A binder for this site on the phosphohistidine phosphatase SixA had to accommodate several kinds of chemistry at once. A glycine-rich loop offered little but backbone, short helices presented both nonpolar and charged groups, and a neighbouring stretch placed aspartates near arginines. The binder was an antibody Fv, and all structures and binding effects described here were computed, not measured, and may be mistaken.

Target sequence: MRRLMLLRHAKTETDAPSGRDQDRRLDDRGHKDAARMGDWIATHPPFPDTVLVSHAARARQTWDIAWEAMKDRVPPPQVEILPELYGADPAVILDTIRTATAPADPKQLLLVGHNPGMHEVALMLIGGGDPDGAKALGHNLPTAGLAIFDFDVKDWDDVAYRRGKLVLFVSPKLLR

Starting design: VH: EVQLVQSGPELKKPGASVKVSCKASGYDFFVYWMNWVRQAPGQGLEWMGWILTVIGRPTYADDFKGRFVFSLDTSVSTAYLQISSLKAEDTAVYYCERDDSGDNWGQGTLVTVSS VL: DIQVTQSPSSLSASVGDRVTITCITSTDIKNITNWYQQKPGKVPKLLISGAKTLQPGVPSRFSGSGSGTDFTLTISSLQPEDVATYYCLQQSKNPDTFGQGTKVEIK

Modelled complex:
């Protein structure tokens, strides 16, 4: 059994002072939402063993703020910043998941990334689970939205499209 | 119990259209993809494509782009295959199959295209 | 589209013989392949999933092996009820792709 958690970065400012997309930071709502999602994760075990984060400022901030909300209640995960997750297509995201075994071999893997790739891969992974969560995910994977999948596999390399049981879909809006 | 019940056999003339139905029961229709498979007489199985039921998005194998259309009516848990401008080479058994790494096939629908 | 080539296209063997069917793909699909049995006039039946996992109710004389591009279905001791056409299916790359099938007969 492997658990995959897919988190879209929280809401951002429209522009960065540098003019570079990768430097866009969270806005005020994004800070609040990231903290709320961190609190949610901290109250819903099992907790992530490994966290793979896009190198974009908004993804790193989302994780950093979520972790601040979790750190007094949750064992620290292994955290890796991955440039390849920035604007990644679904195939790159799936490959990243499938190569997550070495060396830590996490049981609970969290990715923090971007749409449209995150939304597409989340849809393509669905192969059972919560029909209400699936309907909501069908409409959108919103900023700070979290989709949780279980795979009945022994190795991340065996994760495939259409084989994920959607356990839960949650977002800051659904938590209000 | 999971069941996929397909519509009955069809006899059509070239140029006509046909719509094959596949009614699902015993599971949450919305969370499983639906596949379509063709088998011409005496031939092997051909994967035609699938429909992502959660958003109703079809994907077709190259040989099935054009005259073949997958669709859904989620209110009655039913998937459809429509074939337009029928040709003699469309004569085949058409199966629906729930995509779950399991063994959930419809019984097949024979479509015969003959003058 | 990925090419999936089965061999042989047909074979004839005696009861008790070991039968081997191979499936070769044009690209690496890891272990995301299934094996199906189809008896005349019947719907296909899943025998093996994930290249190696025997389905419930399938006799233990059936086994699957391989990964990457080369996959094998083995019947360790052919029985009369094993007369069928066998298909491999890759599900790693869109679209899913069947091999052309292997017809197995008893001498």
């Amino acid at each position: 059994m492997r658990r995959l958690m897919l988190l879209r970065h929280a809401k951002t400012e429209t522009d960065a002072p540098s003019g570079r997309d990768q430097d866009r930071r969270l806005d005020d709502r994004g800070h609040k939402d990231a903290a709320r999602m961190g609190d949610w994760i901290a109250t819903h075990p099992p907790f992530p063993d490994t966290v793979l984060v896009s190198h974009a400022a908004r993804a790193r901030q989302t994780w950093d703020i979520a972790w601040e909300a979790m750190k007094d209640r949750v064992p620290p995960p292994q955290v890796e910043i991955l440039p390849e997750l920035y604007g990644a297509d679904p195939a790159v995201i799936l490959d990243t998941i499938r190569t997550a075994t070495a060396p830590a071999d996490p049981k609970q893997l969290l990715l923090v990334g971007h749409n449209p790739g995150m939304h597409e891969v989340a849809l393509m992974l669905i192969g059972g689970g919560d029909p209400d969560g699936a309907k909501a995910l069908g409409h959108n994977l919103p900023t700070a939205g979290l989709a949780i999948f279980d795979f009945d596999v022994k190795d991340w390399d065996d994760v495939a499209y259409r084989r994920g049981k959607l356990v839960l879909f949650v977002s800051p809006k659904l938590l209000r | 119990e999971v069941q996929l019940v397909q519509s009955g056999p069809e006899l059509k003339k070239p140029g006509a259209s046909v719509k094959v139905s596949c009614k699902a029961s015993g599971y949450d229709f919305f969370v499983y993809w639906m596949n379509w498979v063709r088998q011409a007489p005496g031939q092997g199985l051909e994967w035609m494509g699938w429909i992502l039921t959660v958003i109703g998005r079809p994907t077709y194998a190259d040989d099935f782009k054009g005259r073949f259309v997958f669709s859904l009516d989620t209110s009655v848990s039913t998937a459809y295959l429509q074939i337009s401008s029928l040709k003699a080479e469309d004569t085949a058994v058409y199966y629906c199959e729930r995509d779950d790494s399991g063994d959930n096939w419809g019984q097949g629908t024979l479509v015969t295209v003959s003058s | 589209d990925i090419q999936v080539t089965q061999s042989p296209s047909s074979l004839s063997a005696s009861v008790g013989d070991r039968v081997t069917i191979t499936c070769i793909t044009s690209t690496d699909i890891k272990n995301i392949t299934n094996w199906y049995q189809q008896k005349p006039g019947k719907v296909p039946k899943l025998l093996i999933s994930g290249a190696k996992t025997l389905q419930p109710g399938v006799p233990s004389r059936f086994s699957g092996s391989g990964s990457g591009t080369d996959f094998t279905l083995t019947i360790s001791s052919l029985q009369p009820e094993d007369v069928a056409t066998y298909y491999c299916l890759q599900q790693s790359k869109n679209p899913d792709t069947f091999g052309q099938g292997t017809k197995v007969e008893i001498k």

Binder residues are marked HC (heavy chain) or LC (light chain), and unmarked residues belong to the target. Numbering runs sequentially along each chain, not by an antibody scheme.

## HC W50F + LC I32V

HC Trp50 grazed Arg162, while LC Ile32 lay lightly against Arg98 and Ala160. When both were made smaller, the predicted outcome for binding was a large decline from the starting design. No reliable pose emerged, and such marginal contacts did not explain so large a loss.

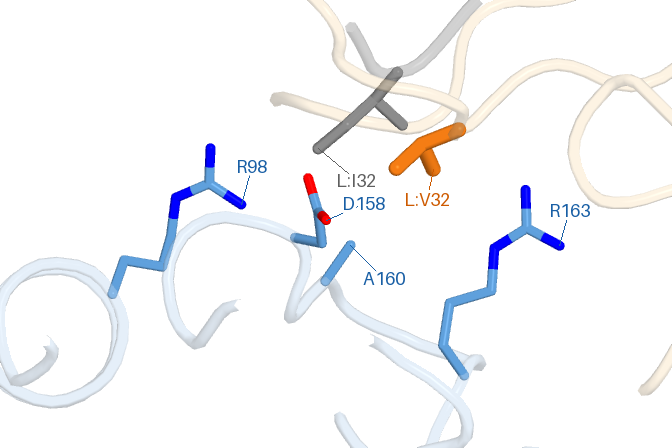
LC I32V near Arg98, Asp158, Ala160 and Arg163, with the old side chain gray, the new one orange and target residues blue. In every panel, a dashed line is a polar contact in that particular model; the text goes by what most predictions agree on, which may be fewer bonds.

## HC S101R + LC D96P

HC Ser101 brushed Arg163, and LC Asp96 formed a salt bridge with Arg162. The mutant was predicted to perform far worse than the running best, and could not be placed with confidence. Removing an acid and adding a base beside two target arginines plausibly replaced attraction with repulsion, although proline might also have distorted its loop.

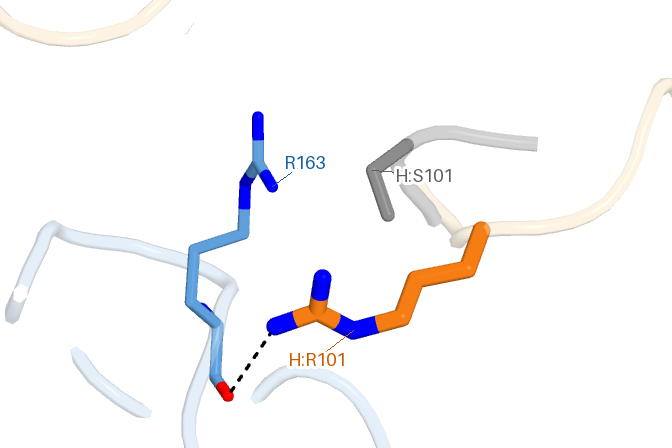
HC S101R beside Arg163.

## HC Y32T + LC D96Y

HC Tyr32 rested on Gly127 and Gly128, while LC Asp96 paired with Arg162. The mutant's modelled engagement with the target faded sharply, leaving its position uncertain. Threonine would cover less of the flat glycine backbone than an aromatic ring, and tyrosine could not supply the lost negative charge. Either edit might have been responsible.

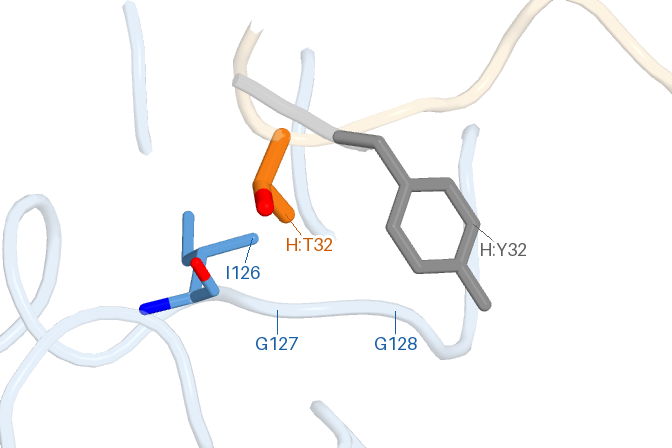
HC Y32T near Ile126, Gly127 and Gly128, with the mutant laid onto the earlier design's pose.

## HC S101N + LC I32N

HC Ser101 had only a glancing contact with Arg163, as did LC Ile32 with Arg98 and Ala160. With asparagine introduced at both positions, predicted binding stayed about the same, and the edits were not kept. HC Asn101 packed against Arg163, whereas LC Asn32 found no steady partner. Both positions appeared to tolerate a small, neutral amide.

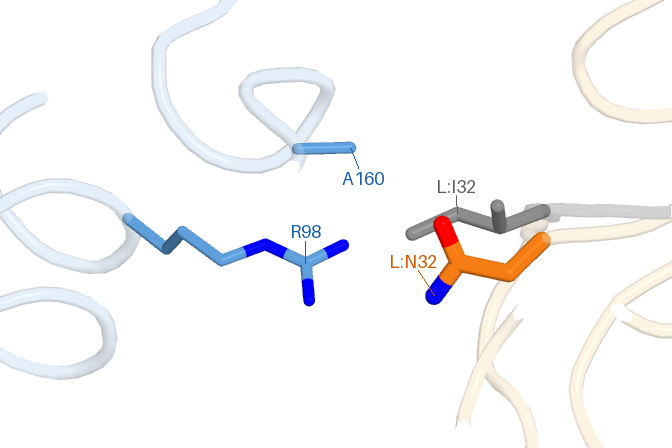
LC I32N near Arg98 and Ala160.

## HC D100T + LC D96S

HC Asp100 lay at the fringe of Arg163, and LC Asp96 bridged to Arg162. With these edits in place, the target was predicted to be engaged far worse than by the running best. No dependable pose was found. Hydroxyl groups can accept hydrogen bonds from arginine, but they probably could not make up for the loss of two negative charges.

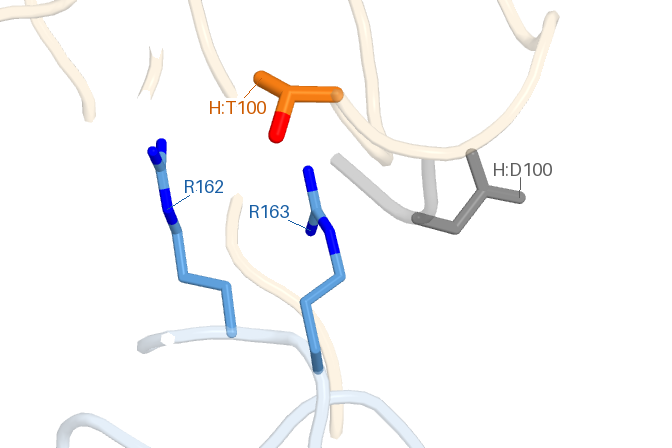
HC D100T near Arg162 and Arg163, with the mutant superimposed on the earlier design's pose.

## HC F30I + HC V54L

HC Phe30 packed against helical Ala134 and Lys135, and HC Val54 also met Ala134. The computed result of this pair of edits was a steep decline in binding, with no well-defined complex. Although both residues stayed hydrophobic, losing a flat ring and lengthening its neighbour may have spoiled the fit against the helix.

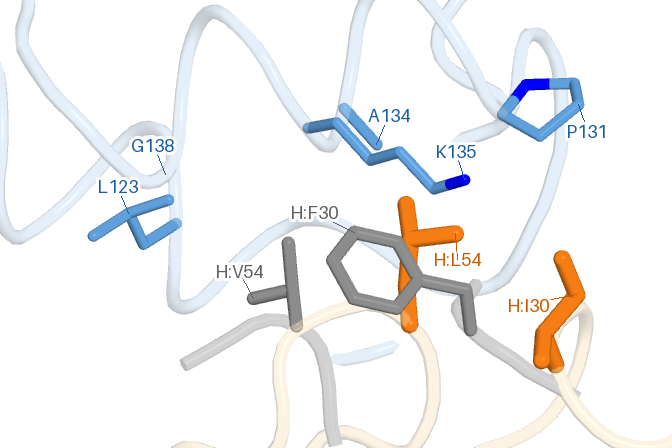
HC F30I + HC V54L near Leu123, Pro131, Ala134, Lys135 and Gly138.

## HC V31H + LC N31P

HC Val31 packed on Gly128 and Pro131 and made a backbone-to-backbone hydrogen bond with Gly128. LC Asn31 hydrogen-bonded to Asp158. In the prediction, the mutant fared much worse than the running best, and its placement was unresolved. Proline could not donate a hydrogen bond to Asp158, and histidine may have been too bulky for the close approach to Gly128.

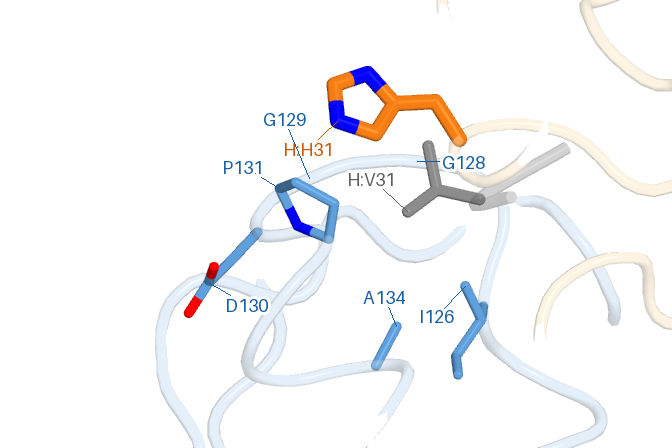
HC V31H beside Ile126, Gly128, Gly129, Asp130, Pro131 and Ala134.

## HC V54L + HC R57K

HC Val54 touched Ala134, and HC Arg57 formed a salt bridge with Glu120. The mutant's engagement was predicted to fall away markedly, and no trustworthy pose remained. Lysine preserved the charge but not arginine's reach or hydrogen-bonding geometry. HC V54L had now featured in two large losses, which cast suspicion on it without isolating it.

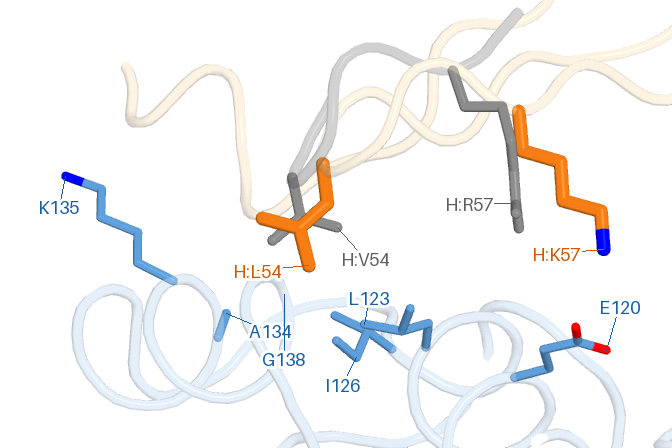
HC V54L + HC R57K near Glu120, Leu123, Ile126, Ala134, Lys135 and Gly138.

## HC W50Y + LC K30F

HC Trp50 skimmed Arg162. LC Lys30 formed a salt bridge with Asp157, but also packed against the like-charged Arg98. Once these edits were introduced, predicted binding weakened.

HC Tyr50 only grazed Met124, while LC Phe30 packed on Arg98, Thr99 and Asp157. LC Ile32 gained packing on Asp158 and Ala160, and LC Ser92 a backbone hydrogen bond to Arg98, but HC Trp33 lost its hydrogen bond to the Ile126 backbone. The additions apparently did not repay the lost polar interactions or the smaller ring at HC position 50.

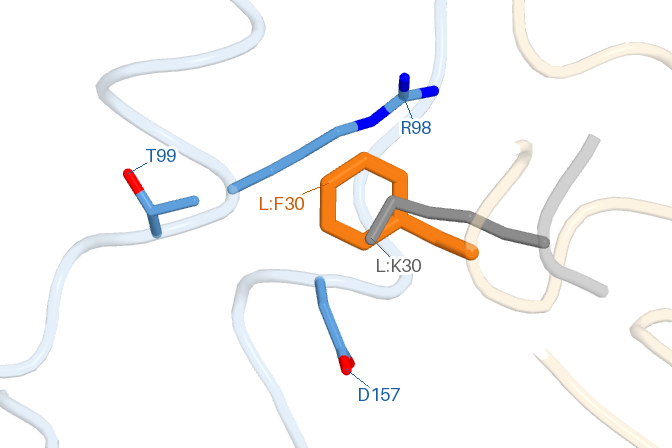
LC K30F near Arg98, Thr99 and Asp157.

## HC W33F + LC D96L

HC Trp33 packed on Met124 and Arg162 and hydrogen-bonded to the Ile126 backbone, while LC Asp96 countered the charge of Arg162. With both replaced, modelled engagement was far poorer than for the running best, and no credible pose was obtained. Phenylalanine lacks a ring NH and leucine lacks charge, so the loss of either polar interaction could have contributed.

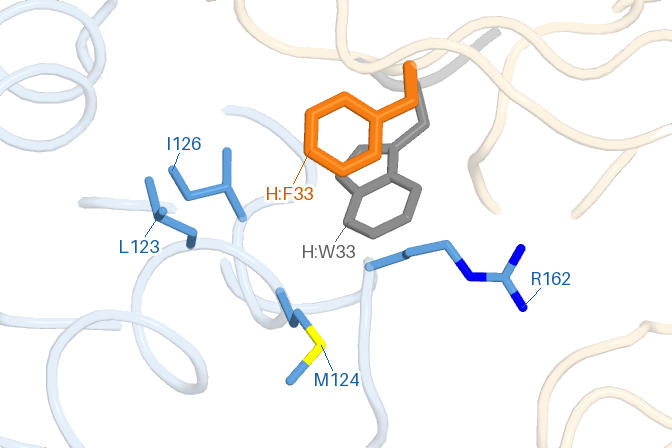
HC W33F near Leu123, Met124, Ile126 and Arg162, with the mutant overlaid on the earlier design's pose.

## HC F30L + HC V31I

HC Phe30 lay on Ala134 and Lys135, and HC Val31 on Gly128 and Pro131. The predicted outcome for binding was a decline. HC Ile31 retained valine's packing and its backbone hydrogen bond to Gly128, but HC Leu30 made no lasting contact. The missing aromatic ring was thus the likelier cause, consistent with the earlier mutant carrying HC F30I.

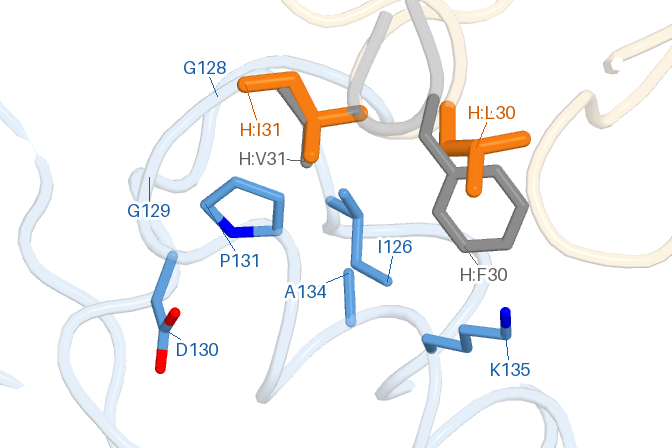
HC F30L + HC V31I near Gly128, Pro131, Ala134 and Lys135.

## LC Q91Y + LC N94V

LC Gln91 hydrogen-bonded to Arg163, whereas LC Asn94 had no consistent target contact. This mutant was predicted to perform better than the running best, and replaced it.

LC Tyr91 packed against Ala160 and Arg163, and LC Val94 reached Tyr161. LC Asn31 and LC Ile32 also gained packing on Asp158. Broader coverage of this target loop probably outweighed the lost hydrogen bond, since an aromatic ring can lie along an arginine and valine suits a tyrosine face. The contributions of the two edits could not be separated.

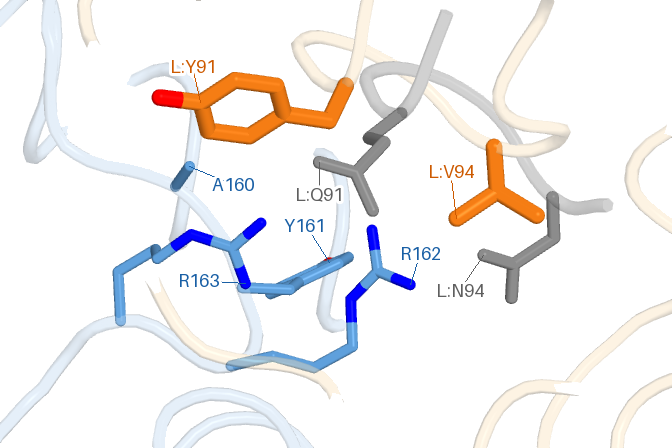
LC Q91Y + LC N94V beside Ala160, Tyr161, Arg162 and Arg163.

## HC D28T + HC W33H

HC Asp28 packed on Pro131. HC Trp33 contacted Met124 and Arg162 and donated a hydrogen bond to the Ile126 backbone. The mutant's predicted engagement intensified greatly, and it became the running best, with both earlier LC edits retained.

HC Thr28 still met Pro131, while HC His33 hydrogen-bonded to the backbones of both Leu123 and Ile126 and kept the Arg162 contact. HC Trp50 now packed on Met124, and HC Phe30 gained packing on Pro131 and Ala134. HC Val54 loosened from Ala134, and HC Asp99 lost its salt bridge to Arg162.

The compact imidazole may have satisfied the target backbone better while admitting neighbouring side chains. Threonine may also have helped by removing a charge from a nonpolar contact, so neither edit could take sole credit.

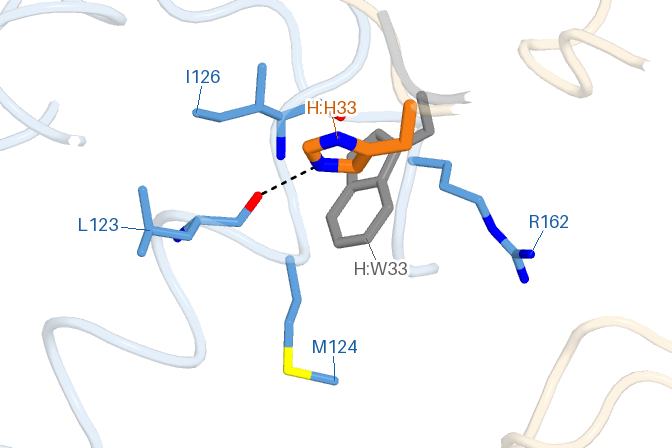
HC W33H near Leu123, Met124, Ile126 and Arg162.

## HC V54F + LC D96N

HC Val54 now lightly touched Leu123, Ala134, Lys135 and Gly138, and LC Asp96 still paired with Arg162. Introducing these edits weakened predicted binding severely and left no convincing pose. Asparagine preserved aspartate's shape, which pointed to the importance of charge, but phenylalanine could equally have crowded the helices around HC position 54.

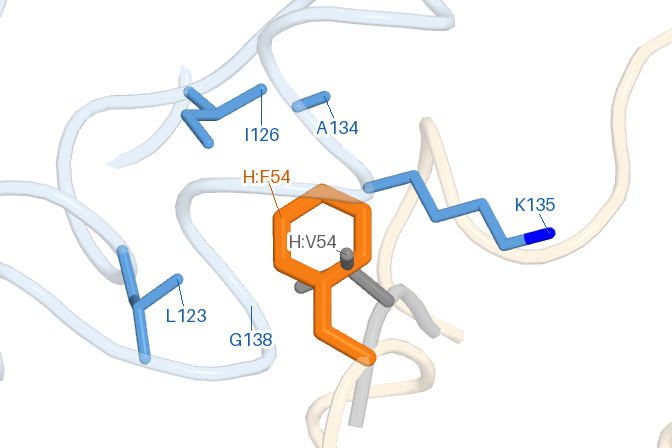
HC V54F among Leu123, Ile126, Ala134, Lys135 and Gly138.

## LC N31R + LC S92Y

LC Asn31 packed on Asp158 and hydrogen-bonded to it, including through the backbone, while LC Ser92 made a backbone hydrogen bond to Arg98. With these edits, the target was predicted to be engaged about as well as by the running best, which was retained.

LC Arg31 formed salt bridges with Asp155, Asp157 and Asp158, and LC Tyr92 kept the backbone bond while adding packing on Arg98. HC Asp99 regained its bridge to Arg162, but HC Trp50 left Tyr161 and HC Ser101 lost a hydrogen bond to Arg163. Gains and losses apparently cancelled.

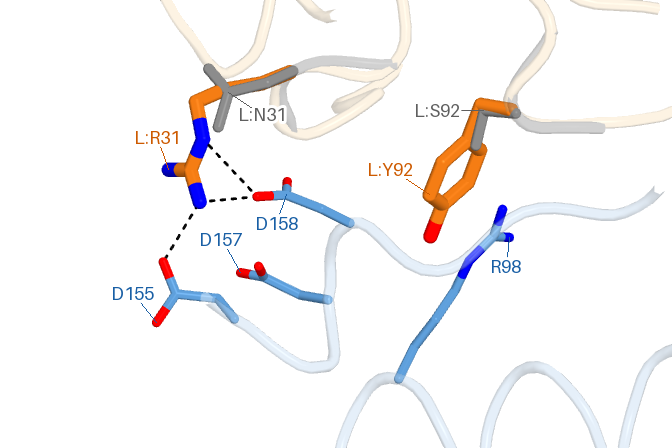
LC N31R + LC S92Y near Arg98, Asp155, Asp157 and Asp158.

## HC S101N + LC N31R

HC Ser101 hydrogen-bonded to Arg163, and LC Asn31 to Asp158. The computed outcome for binding was essentially no change, and the edits were not carried forward.

HC Asn101 preserved the hydrogen bond and added packing, while LC Arg31 again bridged to Asp155, Asp157 and Asp158. The salt bridge from HC Asp99 to Arg162 returned, but HC Asn35 lost its hydrogen bond to that arginine. The new ion pairs may have been worth little more than the hydrogen bonds they replaced, as is common at protein surfaces.

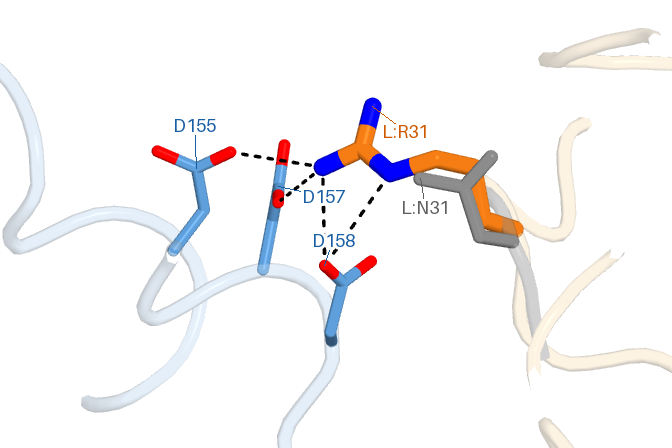
LC N31R beside Asp155, Asp157 and Asp158.

## The final design and the target's preferences

The best design overall carried HC D28T + HC W33H + LC Q91Y + LC N94V. It was predicted to bind far better than the starting design, through a confidently modelled interface.

Final design: VH: EVQLVQSGPELKKPGASVKVSCKASGYTFFVYHMNWVRQAPGQGLEWMGWILTVIGRPTYADDFKGRFVFSLDTSVSTAYLQISSLKAEDTAVYYCERDDSGDNWGQGTLVTVSS VL: DIQVTQSPSSLSASVGDRVTITCITSTDIKNITNWYQQKPGKVPKLLISGAKTLQPGVPSRFSGSGSGTDFTLTISSLQPEDVATYYCLQYSKVPDTFGQGTKVEIK

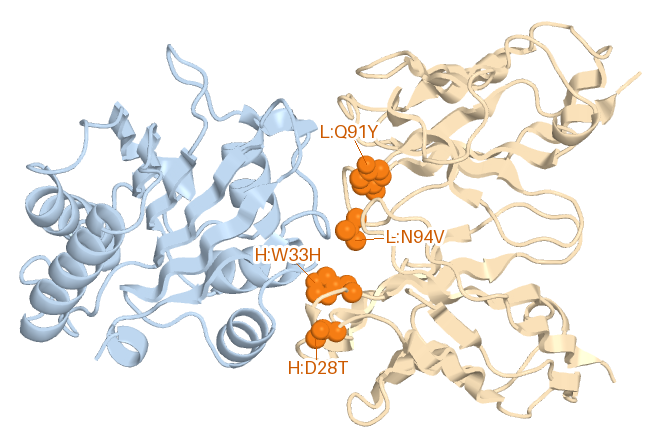
The whole final complex, with the target pale blue, the binder pale orange and the side chains that differ from the start shown as orange spheres.

At Arg162 and Arg163, the predictions favored acidic and hydrogen-bonding partners: LC Asp96 and HC Asn35 for the former, HC Asp99 and a small polar residue at HC position 101 for the latter. Every mutant lacking LC Asp96 fared far worse, although each carried a second edit. Nearby, aromatic LC Tyr91 and small, nonpolar LC Val94 were favored as a pair, covering Ala160, Tyr161 and Arg163.

From Leu123 to Lys135, the predictions favored HC His33 bonding to the backbone, together with neutral HC Thr28 on Pro131. The best design also retained rings at HC Phe30, HC Tyr32 and HC Trp50, a compact HC Val31 against Gly128, and HC Arg57 opposite Glu120.

With the caveat that edits were always paired, the changes to avoid were removing acids near the arginine pair, enlarging HC Val54, shrinking HC Trp50 and making HC Phe30 aliphatic. Extra salt bridges to the target's aspartates brought no predicted advantage.